# Nanobody substitutions against a Bacillota protein-tyrosine-phosphatase

Target, a protein-tyrosine-phosphatase from Bacillota: MIKVMFVCHGNICRSPMAEFIMKKLVSDCGLTDEFYIASSATSTEELGNPVYPPARSELAEHSIGCAGKTAVQLRKSDYEKYDYFIGMDTANIRNMNRIF

Starting nanobody (numbered sequentially, like the target): QVQLQESGGGLVQAGGSLRLSCAASGSVSNIGFTTWYRQAPGKQREWVATMYRSGSLYYASSVEGRFTLSRDNAKNTVYLQMNSLKPEDTAVYYCNLYYRGEDYWGQGTQVTVSS

Predicted starting complex, target first:
Amino acid sequence: MIKVMFVCHGNICRSPMAEFIMKKLVSDCGLTDEFYIASSATSTEELGNPVYPPARSELAEHSIGCAGKTAVQLRKSDYEKYDYFIGMDTANIRNMNRIF
Amino acid sequence: QVQLQESGGGLVQAGGSLRLSCAASGSVSNIGFTTWYRQAPGKQREWVATMYRSGSLYYASSVEGRFTLSRDNAKNTVYLQMNSLKPEDTAVYYCNLYYRGEDYWGQGTQVTVSS
């Protein structure tokens, strides 16, 4: 099982989009049991907030749901739980390095 | 059950202003996560602006600097102040409340901006 964590600043737009797009792609390929996919934030600004409505609408245009997703914080303990951490920009990478 | 009522639409000349209201009633403790959409005839529904329960505010680039969201918690109402209106702002404006995992919609209010 390959465990992937997408990371952005707030976890309401870019990283949730990447999470649910990858979940859809994995499912369409029949590989759901091969992957564990999540997303989280490098900041606390949006914790608990649902996915950004324009991002939710864009996903829905491609028949991709994100119901129930709320912003969560990347934690130092996640380092040992996931195989890959994928940032959406260079600031995400710098901030991840500070947490880990 | 939650009901939403939009109001404040109308006919206005280009450069004018309108204030839309979205009032929530029923089994809702506050009007937190509220989004405005608009739809012109023959076009897809377009995202306009979002207020998160936390107070975070986001605007479409086409309206940023001209439209302002605000909230009156005592009245369970969100406002969309629309300034410097243009003919391309002509649409039916809908408010959406995302509350306890459910989307609630009003019936819409017509905004018409004449040149």

All structures and binding outcomes here come from computation, and none has been measured.

## CDR3 and the target's R56

D103→N, in the binder's CDR3, is predicted to diminish binding sharply. In the starting design, D103 forms a salt bridge with R56, on a target helix. Asparagine keeps roughly the same shape but drops the negative charge, and the variant cannot be placed reliably on the target. That suggests the charge matters. The starting design remains the incumbent, the best so far and the base for the next variant.

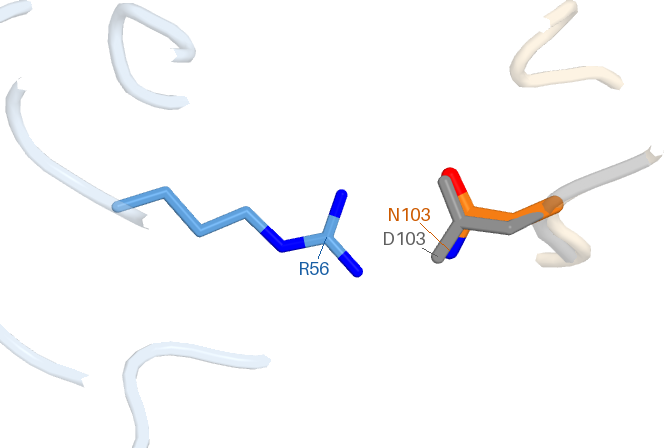
D103→N laid onto the earlier design's pose beside target R56, with the old side chain gray, the new one orange and target residues blue. Here and below, any dashes link polar atoms that lie close in one sampled model; the description keeps to bonds found in a majority of the models.

Y98→I, also in CDR3, gives a large predicted loss. The tyrosine lies against the target's P50 and R56, and a flat ring is a good partner for both proline and arginine. Isoleucine is shorter and branched, so it probably cannot cover the same surface. No dependable binding mode emerges, and Y98 stays.

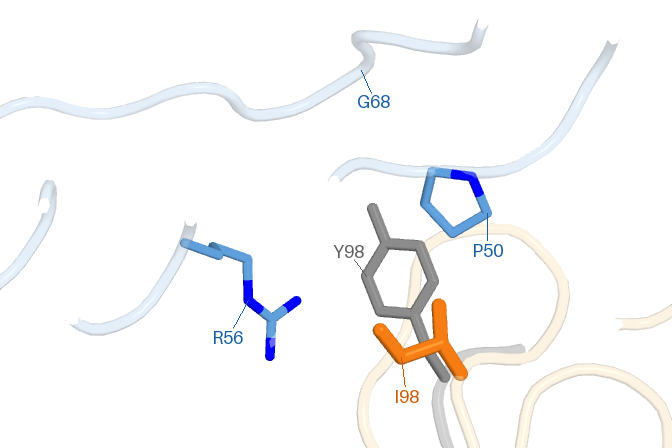
Y98→I with target P50, R56 and G68.

D103→S is predicted to impair binding severely. Serine can hydrogen bond, but it cannot form aspartate's salt bridge with target R56, and the complex becomes uncertain. With both neutral replacements faring badly, polarity alone seems insufficient here. The incumbent keeps D103.

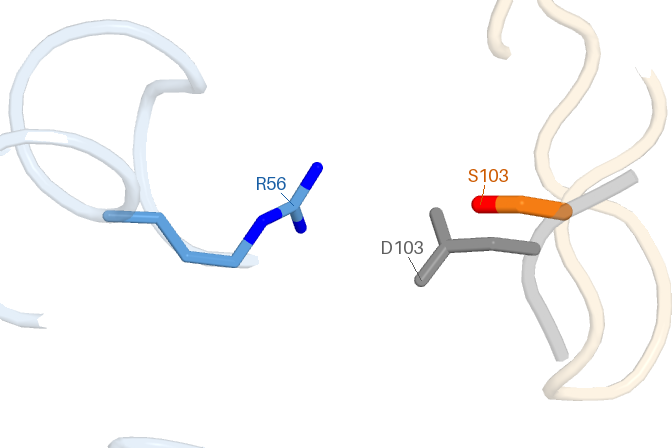
D103→S with target R56.

## CDR2, CDR3 and the target surface around P50

Y52→Q, in the binder's CDR2, brings a steep predicted loss. The binder's Y52 rests against target I12, N49 and P50, and hydrogen bonds to the backbone of P50 and of the target's own Y52. Glutamine offers hydrogen-bonding groups but no ring, so it may be unable to do both jobs. Its position on the target is unresolved, and the substitution is dropped.

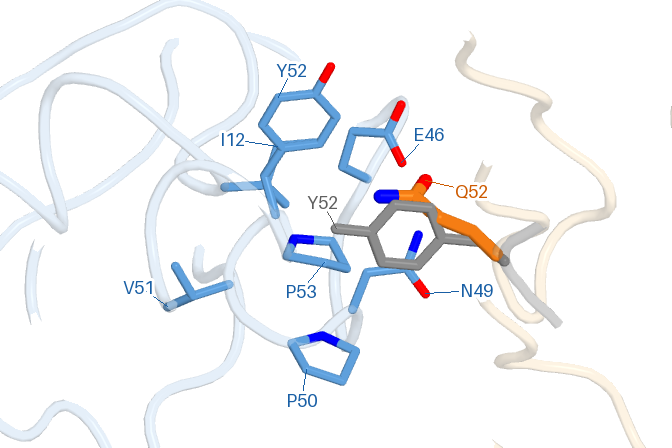
Y52→Q laid onto the earlier design's pose, among target I12, E46 and N49 through P53.

The pair Y52→D/Y98→N is predicted to diminish binding greatly. Both binder tyrosines that touch target P50 become short polar residues, and no trustworthy pose remains. Losing so much aromatic surface is a plausible cause, though the damage cannot be divided between the two substitutions. Neither is kept.

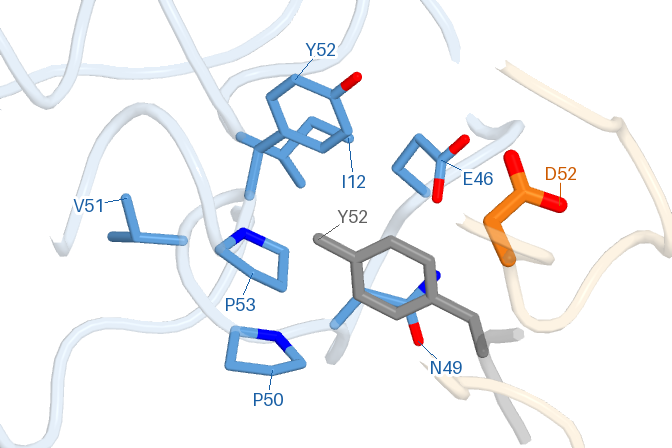
The Y52→D substitution, with target I12, E46 and N49 through P53.

T50→G/Y98→R is another large predicted loss. The binder's T50, in CDR2, sits against target P53, and glycine removes that side chain altogether. Meanwhile, arginine replaces the ring next to target R56 with a like charge. Either could explain why the variant has no well-defined placement, and the incumbent stands.

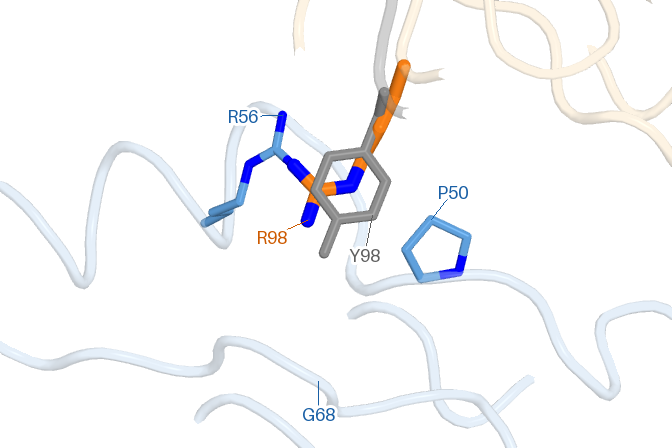
The Y98→R substitution, with target P50, R56 and G68.

Y52→F is predicted to impair binding heavily. Phenylalanine keeps the binder's ring and lacks only the hydroxyl, yet the modelled complex is no longer reliable. The likely reading is that the hydroxyl supplies the hydrogen bonds to the backbone of target P50 and Y52, and that ring contact alone is not enough. Tyrosine stays.

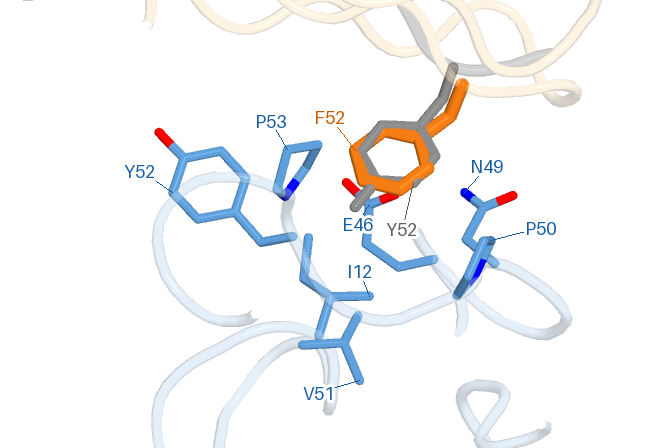
Y52→F with target I12, E46 and N49 through P53.

With Y52→W, the predicted loss is again large. Tryptophan has both an aromatic surface and a hydrogen-bond donor, but it is bulkier and its donor sits elsewhere. No convincing pose replaces the tyrosine's fit against target I12, N49 and P50, which suggests that the site needs a particular geometry. The starting design is still the incumbent.

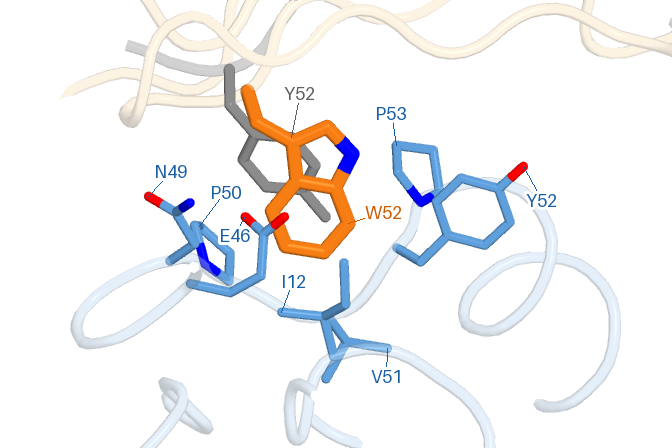
Y52→W laid onto the earlier design's pose, among target I12, E46 and N49 through P53.

## CDR1 and the margins of the interface

F33→V, in CDR1, is predicted to boost binding. Phenylalanine touches target P50 and P53, whereas valine touches only P50, so the contacts alone do not explain the gain. Perhaps the rigid ring fits awkwardly beside these prolines, and an aliphatic side chain is easier to accommodate. This variant becomes the incumbent.

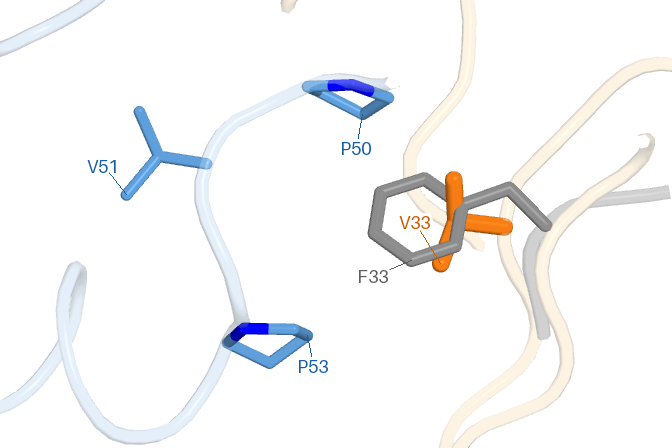
F33→V with target P50, V51 and P53.

G32→L/S54→T yields a predicted gain over the V33 design. In CDR2, threonine preserves the hydrogen bond that S54 makes to target N49 in that design, while adding a methyl group. In CDR1, neither glycine nor leucine has a consistent target contact at this stage. Both substitutions could restrict loop motion, but neither is tested alone, so the credit belongs to the pair. Both are carried forward.

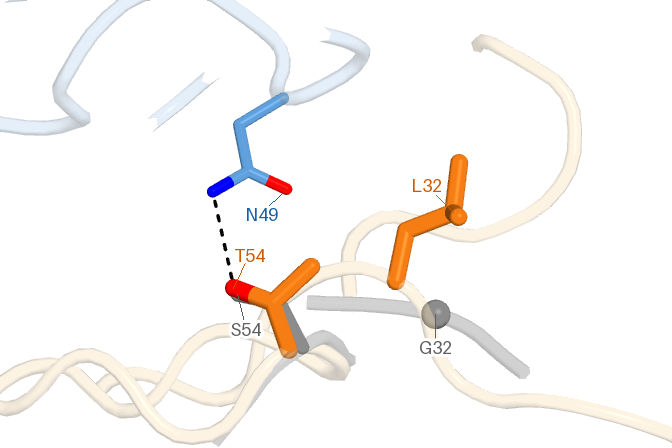
G32→L/S54→T with target N49.

R100→D, in CDR3, is predicted to improve binding. Neither side chain makes a lasting contact with the target, so no direct interaction accounts for it. Reversing the charge might suit a loop that approaches the positive target R56, or it might alter the loop's shape, but both ideas are conjecture. D100 joins the incumbent.

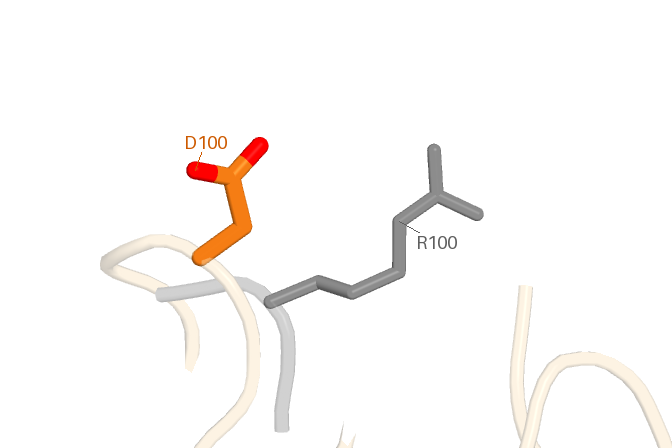
R100→D, with no target residue close enough to be drawn.

V33→M adds a further predicted gain. Methionine keeps valine's contact with target P50 and also reaches P53. The original phenylalanine touches both prolines too, so reach cannot be the whole explanation. A flexible, unbranched chain may settle against them in a way that a stiff ring cannot. The incumbent now carries L32, M33, T54 and D100.

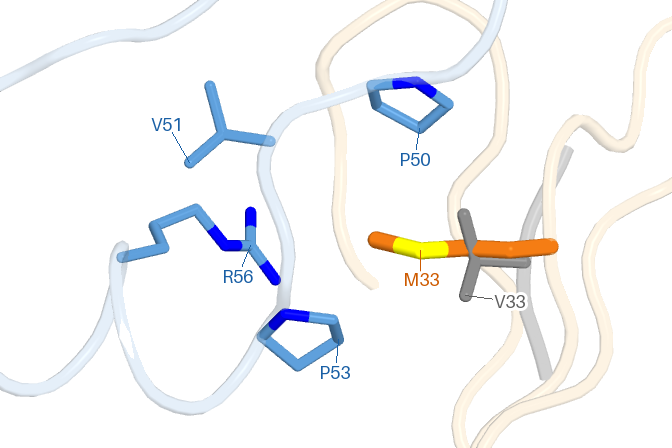
V33→M with target P50, V51, P53 and R56.

## The three CDRs along the target's P50 and G68 loops

Y52→E is predicted to diminish binding drastically relative to this incumbent. The binder gives up the ring that meets target I12, N49 and P50, along with the hydroxyl, and its placement becomes unreliable. A carboxylate cannot normally donate hydrogen bonds to backbone carbonyls, and it may also be unwelcome near target E46. The substitution is discarded.

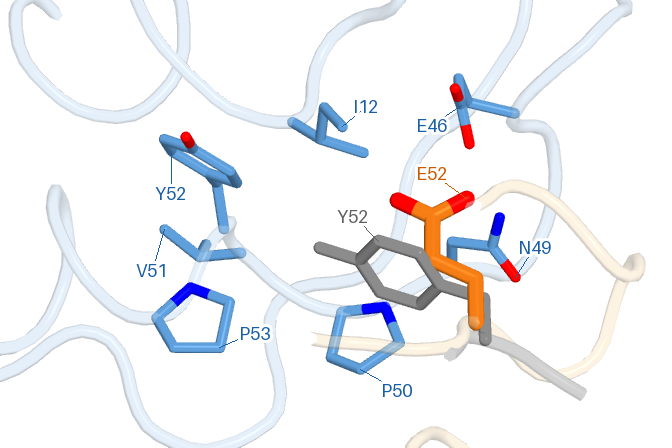
Y52→E laid onto the earlier design's pose, among target I12, E46 and N49 through P53.

Y98→V results in a predicted loss. Valine only grazes target P50 and R56, where tyrosine makes firm contact. The binder's M33 picks up a contact with R56, but that apparently does not compensate. The loss is milder than with isoleucine, although the two are tested in different backgrounds and cannot be ranked directly. Both suggest that a short branched side chain leaves this surface poorly covered, and Y98 is retained.

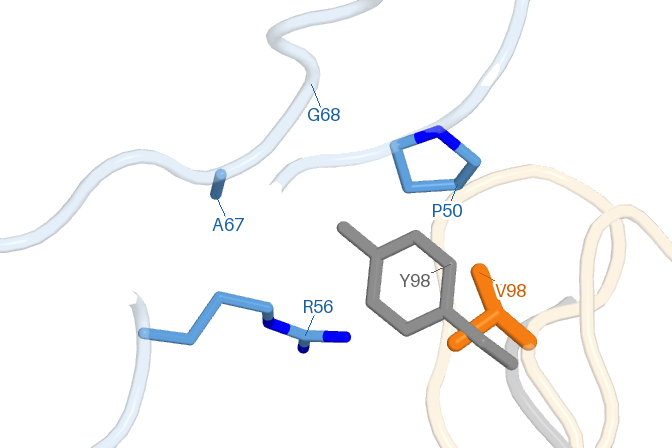
Y98→V with target P50, R56, A67 and G68.

L32→V is predicted to impair binding. In the current incumbent, the binder's L32 has come to rest against target P50, and valine touches the same residue. With no change of partner, the cause is unclear, though leucine's extra length may give a closer fit. L32 stays.

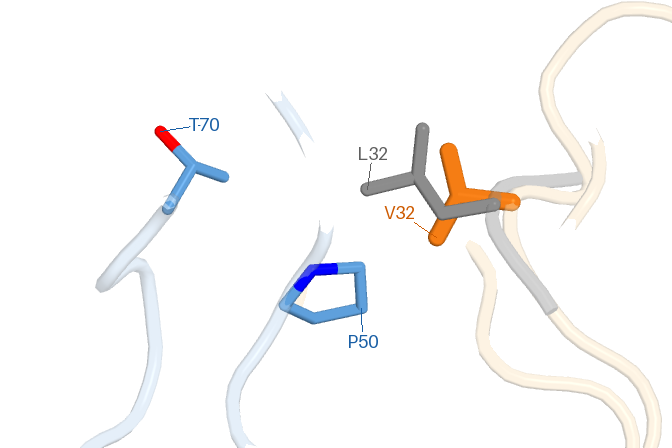
L32→V with target P50 and T70.

G101→D, in CDR3, leaves predicted binding essentially unchanged. Glycine has no regular contact with the target, while aspartate hydrogen bonds to the backbone of target G68. Elsewhere, the binder's Y58 gains packing against target E46. These additions bring no net benefit, possibly because a new hydrogen bond largely replaces one with water. The incumbent keeps G101.

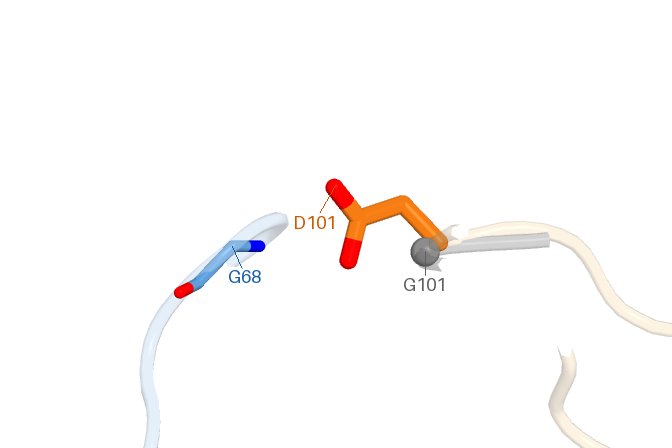
G101→D with target G68.

T50→Y/Y52→T produces a large predicted loss. The substitutions swap two CDR2 residues, putting a bulky ring where threonine meets target P53 and a short side chain where tyrosine reaches the target backbone. The variant has no credible pose, so keeping a tyrosine nearby does not appear to stand in for the binder's Y52. The separate effect of Y50 is unknown, and the incumbent is unchanged.

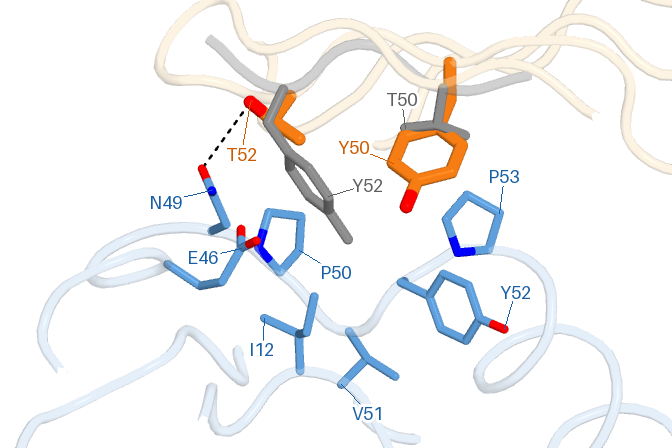
T50→Y/Y52→T with target I12, E46 and N49 through P53.

## The interface as a whole

The best design overall carries G32→L/F33→M/S54→T/R100→D. It shows a large predicted gain over the starting nanobody, and its interface is modelled with confidence.

Its sequence: QVQLQESGGGLVQAGGSLRLSCAASGSVSNILMTTWYRQAPGKQREWVATMYRTGSLYYASSVEGRFTLSRDNAKNTVYLQMNSLKPEDTAVYYCNLYYDGEDYWGQGTQVTVSS

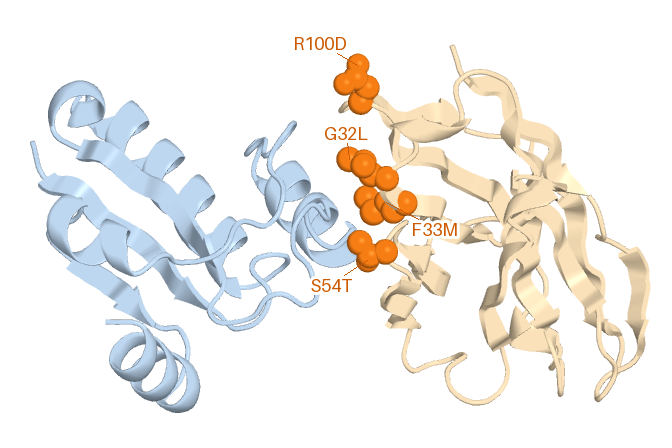
The final complex, with the target pale blue, the binder pale orange and the side chains that differ from the start as orange spheres.

The predictions favor a binder that covers the target's P50 and P53 with nonpolar and aromatic surface, held by specific polar contacts. The binder's Y52 is the best-supported anchor, apparently needing both its ring and its hydroxyl, since even phenylalanine and tryptophan fare badly. Around target R56, the preference is for the ring of binder Y98, which also covers P50, and the negative charge of binder D103.

In CDR1, the predictions favor aliphatic side chains with some reach: leucine over valine at 32, and methionine at 33. Binder T54, which hydrogen bonds to and lies against target N49, is supported only together with L32. Aspartate is preferred to arginine at binder position 100, for reasons the contacts do not reveal.

The rest of the modelled interface is reasonable to preserve, though it is not tested residue by residue. Binder T50 meets target P53, and framework W47 lies against target Y52 and P54. Binder S56 and Y58 hydrogen bond to target E46, with Y58 also touching target I12 and Y52.

On these predictions, avoid replacing the binder's Y52, shrinking Y98 to a branched aliphatic residue or neutralizing D103. Also avoid judging a substitution by its contacts alone: V33 loses one and is a predicted gain, while D101 adds a hydrogen bond with no predicted benefit.